# Designing a minibinder against a Sel1 repeat family protein from Aeromonas

The target is a Sel1 repeat family protein from Aeromonas, and its sequence is MKQDDFNYIKSLITKAMAGDKFSQMDLAIVYHKGELTDVDLVEACYWYEKAALQGLPMAEFSIAFMLEHGLGTAKNEAQALYWYEKAAEHGVKEALFTLGVMYEEGRGCTQDLEKANIFYYKCANLNCPQAIDKLRDLGLIIEDIWVNAWLGFSSVH

The starting minibinder is DIKPPTLESLIEFLEYLAKKYEGTKQGSLLKKFASNEPEEIRKIFNEQQKKNKNIKDPIEKLKKLFRKFDINVMASL

Folding the sequences together gives this model.
């Protein structure tokens, strides 16, 4: 390990322990990716959660993903759902599509197709192509019907 | 010839659809959107007019406009 990398990680640890949410997120990424040190997913989860508790949207998404897949922590879909909802409230569009899927499949929750569709529409409104394709596959995007209605409407008005 | 919507005719159209589907979930959403989101309607219309100004096929232009409105109305759930 290079001396500069060691000093950087030591500085991150000091700031993260002092409560700086951005340093907590950066430290979690260091342990998650293992580019400056060995991968340690347990430490990554710990620091993602600390940052997420301070409302950092990407940390909320990251801890949700790790809980959903059991990475560095026991798999827990109910807790993943909680953190995905927090990330979605803060505009993380990747969380919106996953929430749609989780509610559609009843993962971490009781199945709720109406709520699933709400999340798919919210994601599609942010131009998420997966959500647009999903809504089209479900028959819920109906632009041709709108066009035909407009043609009829505009012909008499 | 296909009549392109203006902002005014688009608003009238949304109100027309809300009345046509009155009593349904979709009609209620349309009414709520048309009544409560006049600035959003203007924003979407202007953005789509700018984005699609080079589209020559009037049907394709209408499809892109109404796809955006369809998604926005349903996202207001």
């Amino acid at each position: 390990m290079k001396q500069d990398d060691f000093n950087y990680i030591k500085s991150l640890i000091t700031k993260a322990m002092a409560g700086d949410k951005f340093s907590q997120m950066d430290l979690a990424i260091v342990y998650h990716k293992g580019e400056l040190t060995d991968v340690d997913l347990v430490e990554a989860c710990y620091w993602y959660e600390k940052a997420a508790l301070q409302g950092l949207p990407m940390a909320e998404f990251s801890i949700a993903f790790m809980l959903e897949h059991g990475l560095g922590t026991a798999k827990n879909e109910a807790q993943a759902l909680y953190w995905y909802e927090k990330a979605a409230e803060h505009g993380v569009k990747e969380a919106l599509f996953t929430l749609g899927v989780m509610y559609e499949e009843g993962r971490g929750c009781t199945q709720d197709l109406e709520k699933a569709n709400i999340f798919y529409y919210k994601c599609a409104n942010l131009n998420c192509p997966q959500a647009i394709d999903k809504l089209r596959d479900l028959g819920l995007i109906i632009e041709d019907i709108w066009v035909n209605a407009w043609l009829g409407f505009s012909s008499v008005h | 010839d296909i009549k392109p919507p203006t902002l005014e005719s688009l608003i009238e159209f949304l109100e027309y659809l809300a009345k046509k589907y009155e009593g349904t979930k979709q009609g209620s959403l349309l009414k709520k959107f048309a009544s409560n989101e006049p600035e959003e309607i203007r924003k979407i219309f202007n953005e789509q007019q700018k984005k699609n100004k080079n589209i020559k096929d009037p049907i394709e232009k209408l499809k892109k406009l109404f796809r955006k409105f369809d998604i926005n109305v349903m996202a207001s759930l």

Every structure and every ranking below is computed: designs are judged by how good their interfaces look in predicted structures, and nobody has measured binding.

## Ala75Asp

Ala75 sits near the end of the binder's last helix, where its small side chain rests against the target's Tyr121 and Asn125. This substitution replaces it with aspartate, which is a little larger and negatively charged.

The design ranks lower than the starting one, which stays as the working design. The model no longer settles on a dependable placement for the binder, so there are no new contacts to read. They can't say why; what is certain is that a small apolar group has become a charged one.

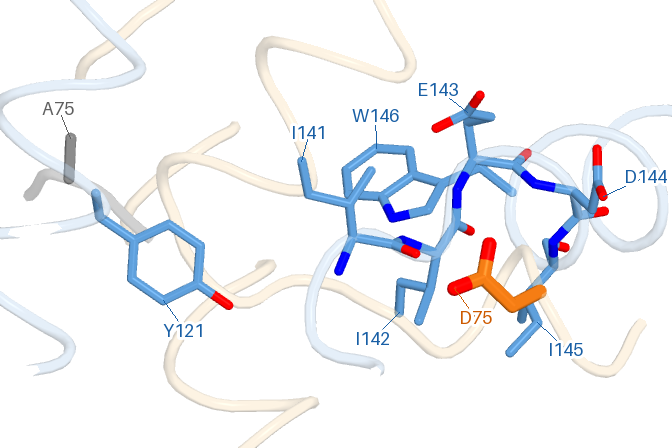
Ala75Asp, with the variant laid onto the earlier pose, near target residues Tyr121, Ile141 and Trp146; the old side chain is gray, the new one orange and the target's residues blue. Only one of the repeated predictions is pictured each time, with dashes for its possible hydrogen bonds; the text goes by what most predictions agree on, which may be fewer bonds.

## Ile2Val

Ile2 lies in the loop that leads into the binder's first helix, and it packs against the target's Leu151. Valine is also branched and apolar, just one carbon shorter.

Predicted binding is unchanged, and the working design stays as it was. Val2 still reaches Leu151, and the binder's Ile59 now touches that leucine too. The likely reason is simple: one apolar side chain has replaced another of nearly the same size.

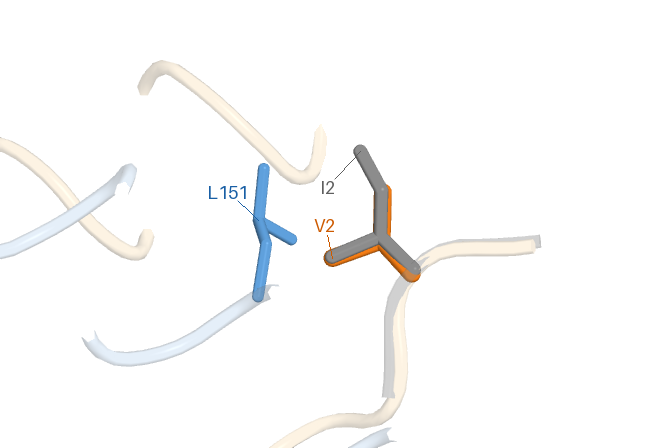
Ile2Val beside the target's Leu151, with the old binder laid onto the new pose.

## Leu17Thr

Leu17, in the binder's first helix, packs on the target's Trp146. Threonine is smaller and brings a hydroxyl group.

The substitution is predicted to be harmful, so it isn't carried forward. No reliable pose comes out, and the contact with Trp146 can't be counted on. Threonine probably offers this large aromatic surface too little apolar area.

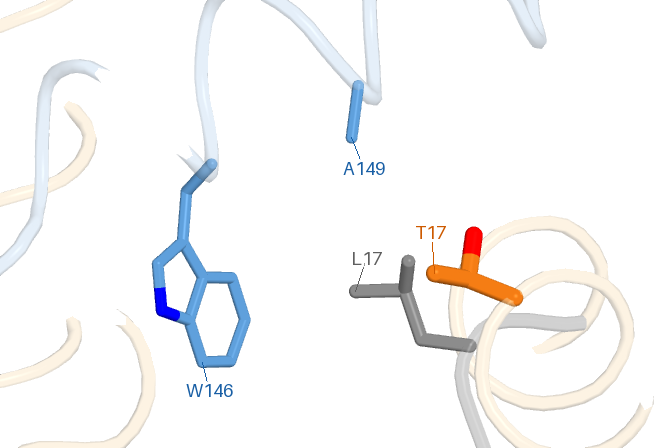
Leu17Thr, with the variant laid onto the earlier pose, near the target's Trp146 and Ala149.

## Glu12Thr + Phe66Asn

Two binder positions change together. Glu12, in the first helix, only grazes the target's Phe153. Phe66, in the last helix, packs on three target residues at once: Trp146, Val147 and Trp150. Glu12 becomes threonine and Phe66 becomes asparagine.

This design ranks lower, and the working design is kept. The predicted placement is no longer trustworthy, so neither new side chain has a contact worth quoting. Swapping a large aromatic ring for a small polar amide is a plausible cause, given how much apolar surface Phe66 covers, but the pair was never split.

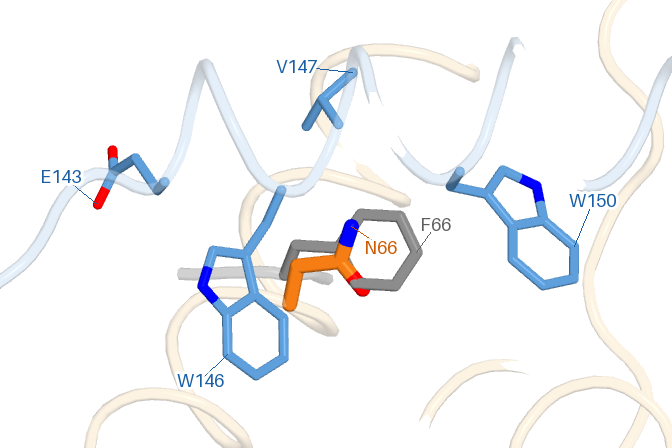
Phe66Asn near target residues Glu143, Trp146, Val147 and Trp150.

## Arg67Tyr + Phe69Arg

Both positions are in the binder's last helix. Arg67 packs on the target's Glu143 and forms a salt bridge with it, though it also sits close to the like-charged Arg136. Phe69 packs on the target's Trp146. Here position 67 gives up its positive charge for a tyrosine ring, while position 69 swaps its ring for a positive charge.

The pair is predicted to impair binding and is dropped. The model finds no pose it can stand behind. Losing the charge that faces Glu143, or placing one where a ring met Trp146, could each contribute; this design can't tell them apart.

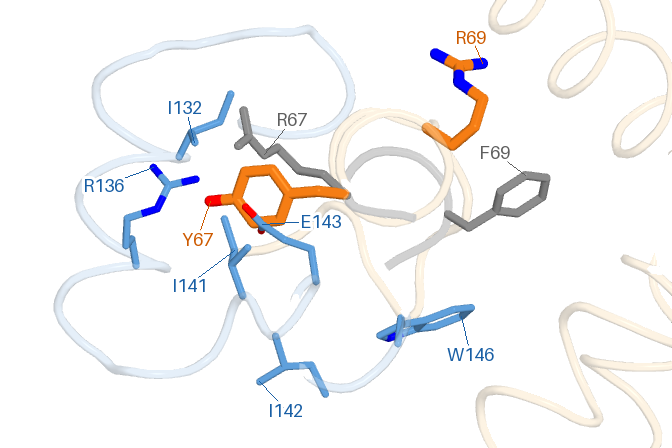
Arg67Tyr and Phe69Arg, with the variant laid onto the earlier pose, near target residues Arg136, Glu143 and Trp146.

## Asp70Ala

Asp70, also in the last helix, does two things: its side chain hydrogen-bonds to the backbone of the target's Ile142, and it packs on Trp146. Alanine cannot make that hydrogen bond.

The substitution is predicted to be harmless, neither better nor worse, so the working design keeps Asp70. Ala70 still packs on Trp146 while the hydrogen bond disappears. That suggests the bond adds little to the predicted interface.

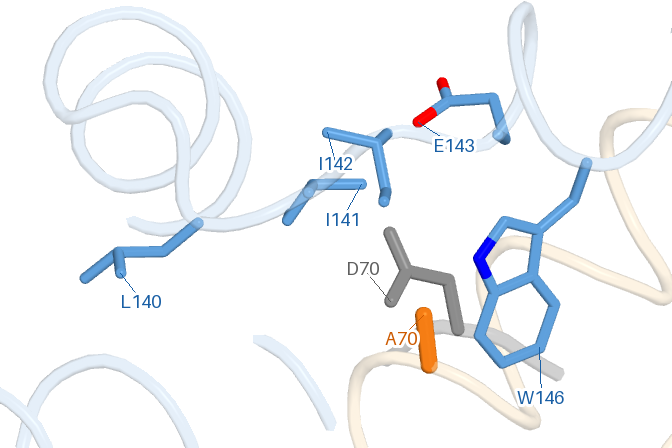
Asp70Ala near target residues Leu140, Ile141, Ile142, Glu143 and Trp146.

## Phe13Tyr + Lys25Arg

Phe13, in the binder's first helix, packs on the target's Ala149, Trp150 and Phe153. Lys25, in the second helix, forms a salt bridge with Glu114. Tyrosine adds a hydroxyl to the ring at 13, and arginine keeps the positive charge at 25.

Predicted binding is reduced, and neither substitution is kept. Once more the pose is too uncertain to list contacts. The added hydroxyl may sit poorly among apolar target residues, but Lys25Arg changes at the same time and could share the blame.

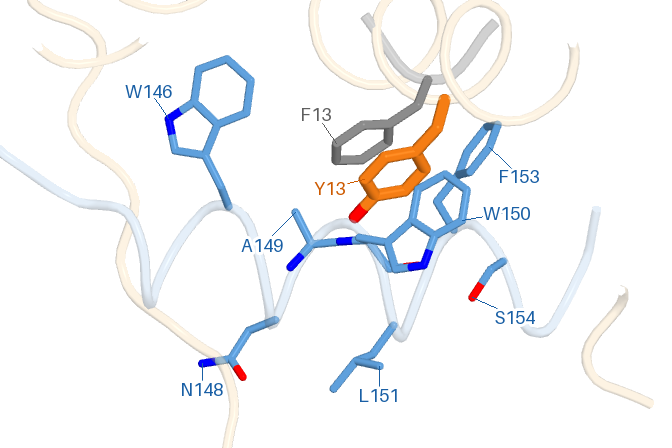
Phe13Tyr, with the variant laid onto the earlier pose, near target residues Ala149, Trp150 and Phe153.

## Leu14Tyr + Asn72His

Leu14, in the first helix, packs on the target's Trp146. Asn72, in the last helix, hydrogen-bonds to Asn125. The design puts a larger, more polar ring at 14 and an imidazole ring at 72.

It ranks about level with the working design, which therefore stands. Tyr14 has no lasting contact with the target, His72 just brushes Asn125, and the binder's Phe69 lets go of Trp146. On paper that is a net loss, and the contacts don't explain why the ranking holds.

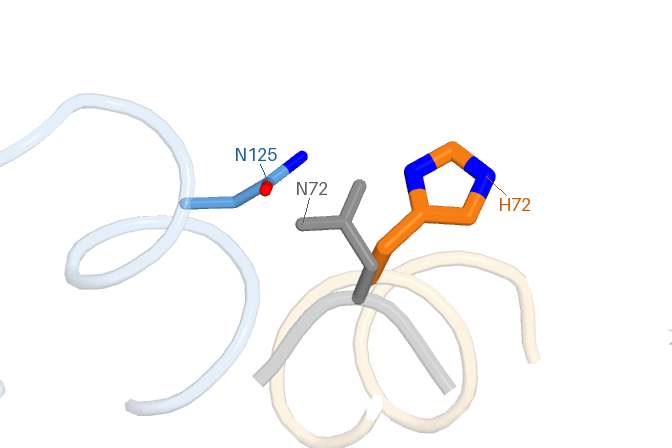
Asn72His near the target's Asn125.

## Pro5Asp + Leu14Met

Pro5, in the binder's opening loop, packs on the target's Trp150, and Leu14 packs on Trp146. Aspartate brings a negative charge to position 5, while methionine keeps position 14 apolar but more flexible.

The design ranks lower and goes no further. No dependable pose survives, so both tryptophan contacts are in doubt. A charge set against the face of Trp150 is a reasonable suspect, though the two substitutions were not tested apart.

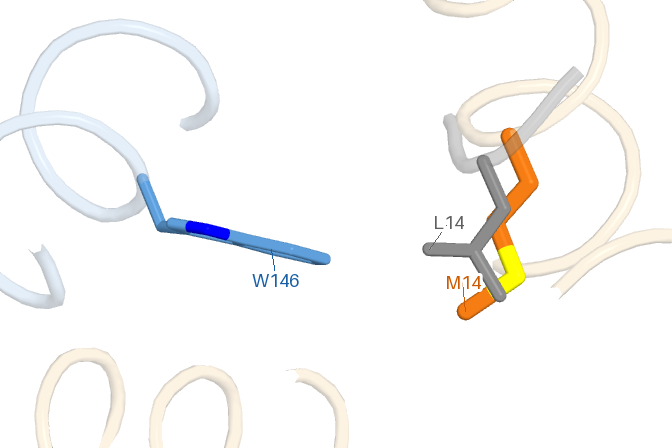
Leu14Met, with the variant laid onto the earlier pose, near the target's Trp146.

## Ala75Leu

Position 75 comes up again. The working design still has alanine there, touching the target's Tyr121 and Asn125. Leucine is just as apolar but considerably larger.

This substitution is predicted to impair binding, and Ala75 stays. The binder's placement becomes unreliable again. Leucine adds no charge, so charge can't be the problem in this case, but the contacts don't reveal what is.

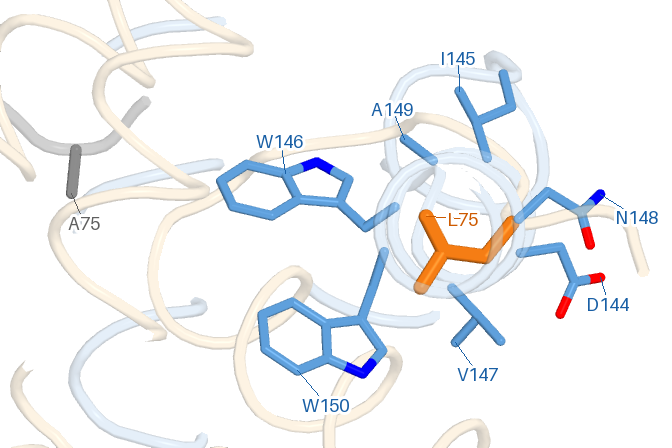
Ala75Leu, with the variant laid onto the earlier pose, near target residues Asp144, Trp146 and Trp150.

## Leu62Tyr

Leu62, in the binder's last helix, packs on the target's Val147 and Trp150. Tyrosine is bulkier and carries a hydroxyl.

Predicted binding is reduced, so leucine remains in the working design. The model can't place the variant with confidence. A larger, more polar side chain may simply not suit a spot that leucine fills between two apolar residues.

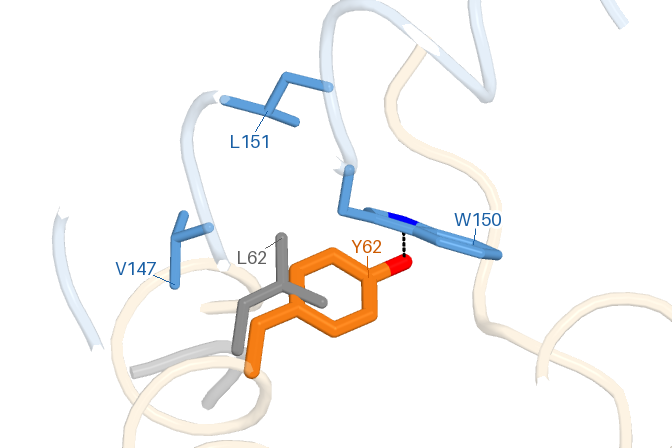
Leu62Tyr near target residues Val147, Trp150 and Leu151.

## Asn72Ala

Asn72 hydrogen-bonds to the target's Asn125 from the last helix. Alanine removes the polar group altogether.

The design ranks higher and becomes the new working design. Ala72 hardly meets Asn125. Elsewhere, the side chain of the binder's Lys3 gains a hydrogen bond to the backbone of Ser154, and Arg67 now packs on Ile141. The lost hydrogen bond was probably worth little, and the contacts gained elsewhere may account for the improvement.

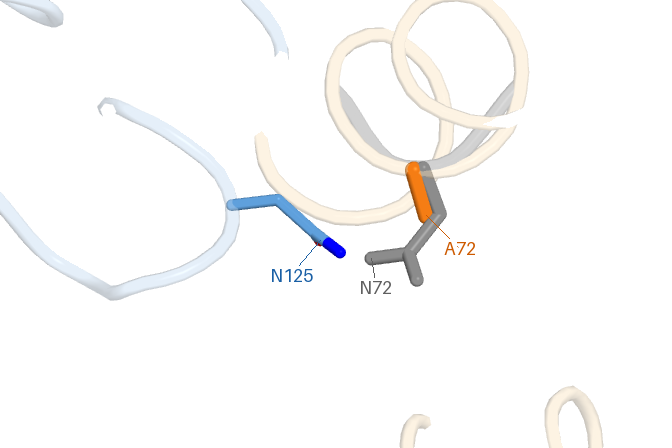
Asn72Ala near the target's Asn125.

## Lys3Gly + Pro5Val

Both residues belong to the binder's opening loop. Lys3 hydrogen-bonds through its own backbone to the target's Trp150, and through its side chain to the backbone of Ser154, which it also packs against. Pro5 packs on Trp150. Glycine strips position 3 of its side chain, and valine keeps position 5 apolar.

Predicted binding is unchanged, and the working design stays put. Gly3 holds no steady contact, Val5 still packs on Trp150, and Arg67 loses Ile141. Valine's apolar character probably preserves the Trp150 contact, and Lys3's contacts look dispensable, at least in this pairing.

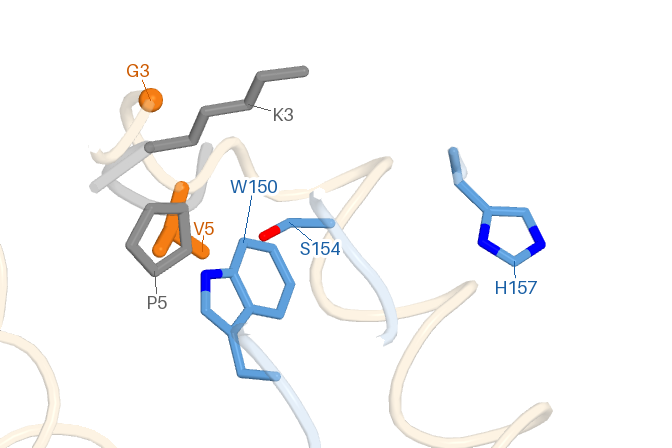
Lys3Gly and Pro5Val near target residues Trp150, Ser154 and His157.

## Ala75Glu

Here is a third replacement for Ala75, which touches the target's Tyr121 and Asn125. Glutamate is negatively charged like aspartate, but longer.

The design comes out level with the working design, which isn't replaced. Glu75 makes no steady contact. The surrounding interface rearranges: the binder's Tyr21, Thr24 and Lys25 now touch the target's Ile132, Pro129 and Asp133, while Lys68 loses a hydrogen bond to Asn127 and Asp70 loses its bond to the Ile142 backbone. Arg67 also moves away from Arg136. The new contacts may offset the lost ones. Since glutamate is both charged and larger than alanine, neither property alone explains the two lower rankings at this position.

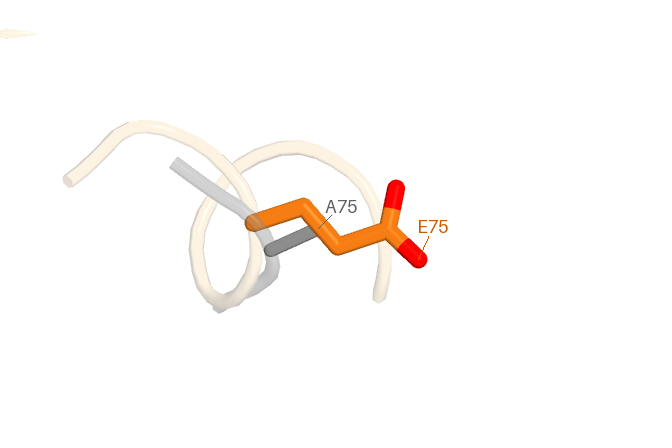
Ala75Glu, with the old binder laid onto the new pose; no target residue is close enough to be drawn.

## Phe69Met + Asp70Ala

These neighbors in the last helix both pack on the target's Trp146, and Asp70's side chain also bonds to the backbone of Ile142. Methionine is apolar but not aromatic; alanine is small and apolar.

The pair is predicted to be harmless, and the working design carries on unchanged. Met69 and Ala70 both stay on Trp146. The bond to Ile142 goes, along with Lys3's bond to the Ser154 backbone and Lys63's packing on Val147. An apolar side chain, aromatic or not, seems enough for Trp146 here.

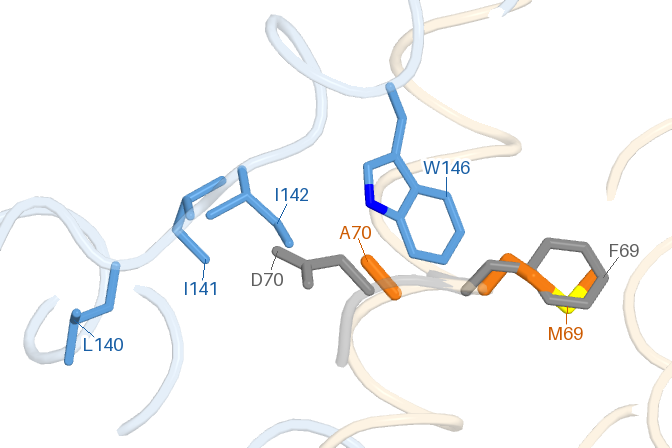
Asp70Ala and Phe69Met near target residues Leu140, Ile141, Ile142 and Trp146.

## Lys63Arg + Leu77Gln

Lys63, in the last helix, packs on the target's Glu143 and Val147 and forms a salt bridge with Asp144. Leu77, the binder's final residue, packs on Ile118. Arginine preserves the positive charge at 63, while glutamine makes position 77 polar.

This design ranks higher, and both substitutions enter the working design. Arg63 repeats all of lysine's contacts, and Gln77 still packs on Ile118. Lys3's side chain gains a hydrogen bond to the backbone of His157, while Leu30 loses Trp146 and Arg67 loses Ile141. Keeping a positive charge beside two acidic residues makes sense, but the contacts don't show which substitution brings the gain.

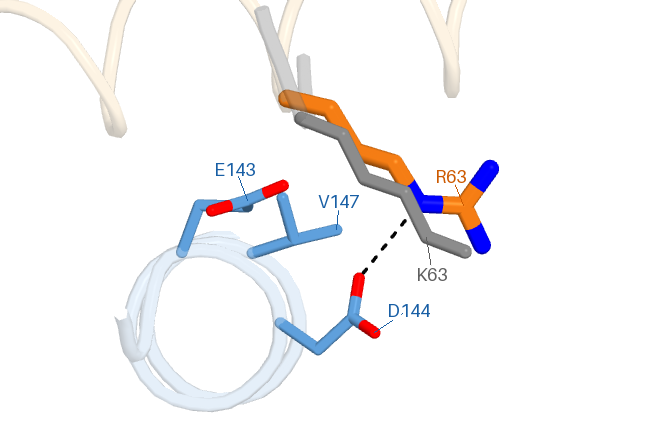
Lys63Arg near target residues Glu143, Asp144 and Val147.

## Tyr16Phe

Tyr16, in the binder's first helix, packs on the target's Phe153. Phenylalanine is the same ring without the hydroxyl.

The substitution is predicted to be helpful and is carried forward. Phe16 still packs on Phe153; the only listed loss is Arg63's contact with Val147. A purely apolar ring probably suits the target's phenylalanine better than one carrying a polar group.

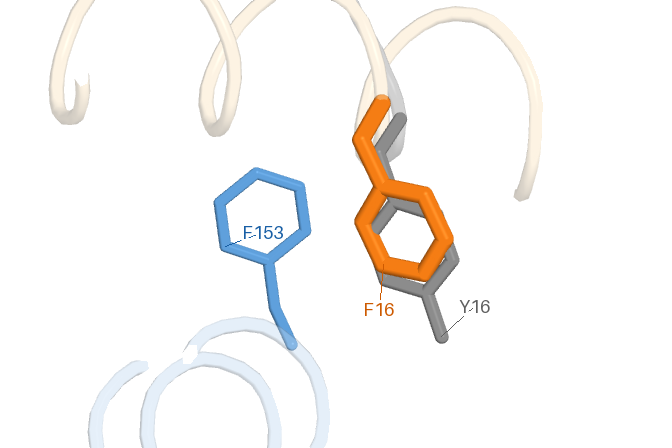
Tyr16Phe near the target's Phe153.

## Phe13Trp + Leu17Met

Phe13 packs on the target's Ala149, Trp150 and Phe153, and Leu17 packs on Trp146, both from the first helix. Tryptophan is a larger aromatic, and methionine a more flexible apolar side chain.

The design ranks far lower, and the working design keeps both original residues. No believable pose remains. Both replacements are still largely apolar, so apolar character alone doesn't seem to be enough; tryptophan's extra size may matter, but methionine can't be ruled out.

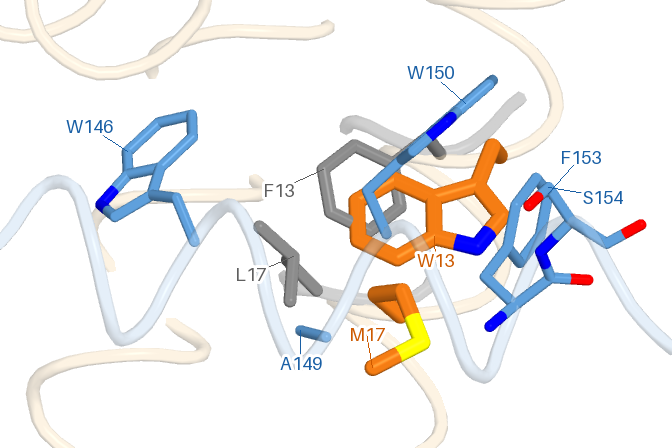
Phe13Trp and Leu17Met, with the variant laid onto the earlier pose, near target residues Trp146, Ala149, Trp150 and Phe153.

## Lys64Leu + Asp70His

Lys64, in the last helix, has no steady contact with the target. Asp70, in the same helix, packs on Ile142 and Trp146. Leucine replaces a charge with an apolar side chain, and histidine replaces a charged group with an aromatic ring.

The pair is predicted to improve binding, and both changes are adopted. Leu64 still makes no steady contact. His70 keeps Ile142 and Trp146 and adds Tyr121; Leu30 returns to Trp146 as Phe69 leaves it. The ring's broader contact is a likely contributor, but Leu64's share is unknown.

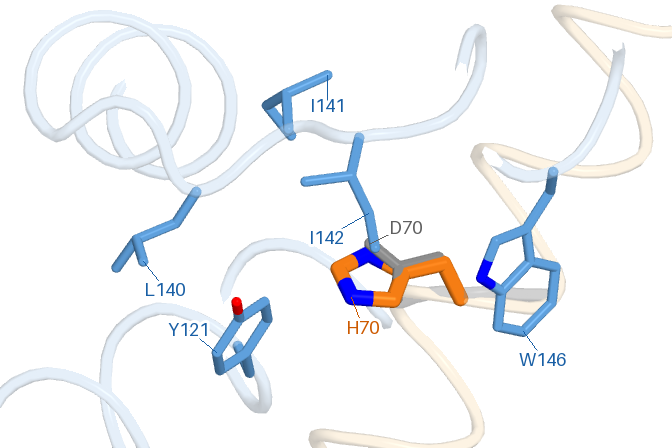
Asp70His near target residues Tyr121, Leu140, Ile141, Ile142 and Trp146.

## Where the sequence ends up

The last working design is also the best overall, and it ranks far higher than the starting one: DIKPPTLESLIEFLEFLAKKYEGTKQGSLLKKFASNEPEEIRKIFNEQQKKNKNIKDPIEKLRLLFRKFHIAVMASQ

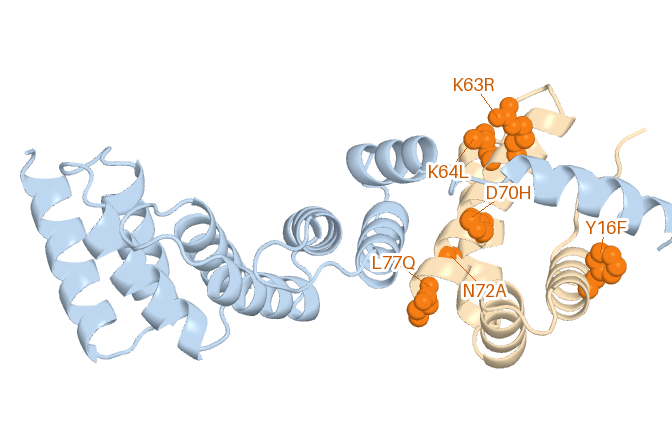
The whole final complex, with the target in pale blue, the binder in pale orange and the side chains that differ from the start as orange spheres.

It carries Tyr16Phe, Lys63Arg, Lys64Leu, Asp70His, Asn72Ala and Leu77Gln, and its predicted interface is confident.

## What this target wants from a binder

The predictions favor an apolar core built around the target's Trp146, Val147, Ala149, Trp150 and Phe153. The binder covers it with Phe13, Phe16 and Leu17 from the first helix, and Leu62 and Phe66 from the last. Leu17 should not become threonine, nor Leu62 tyrosine. Position 16 prefers phenylalanine to tyrosine. Changes at 13 and 66 appear only in pairs that rank lower, so keeping phenylalanine there is the cautious choice rather than a proven need. Position 14 is less clear: leucine packs on Trp146, but tyrosine there is tolerated alongside Asn72His.

In the opening loop, position 2 accepts isoleucine or valine, and position 5 seems to want something apolar against Trp150. Aspartate at 5 appears only in a pair that ranks lower.

Near the target's Glu143 and Asp144, a positive side chain at 63 fits well, and arginine serves at least as well as lysine within its pair. Arg67 also packs on Glu143, and its one replacement came in a pair that ranks lower.

Further along the last helix, histidine at 70 reaches Tyr121, Ile142 and Trp146, whereas alanine there is merely neutral. Position 72 does better with alanine than with asparagine, so a hydrogen bond isn't automatically worth keeping. Position 75 is best left as alanine: aspartate and leucine rank lower, and glutamate gains nothing.

Overall, the predictions favor apolar side chains of the right size over the core and positive charge beside the acidic pair. They advise against polar groups or extra bulk on the core, and against counting contacts as if each were worth the same.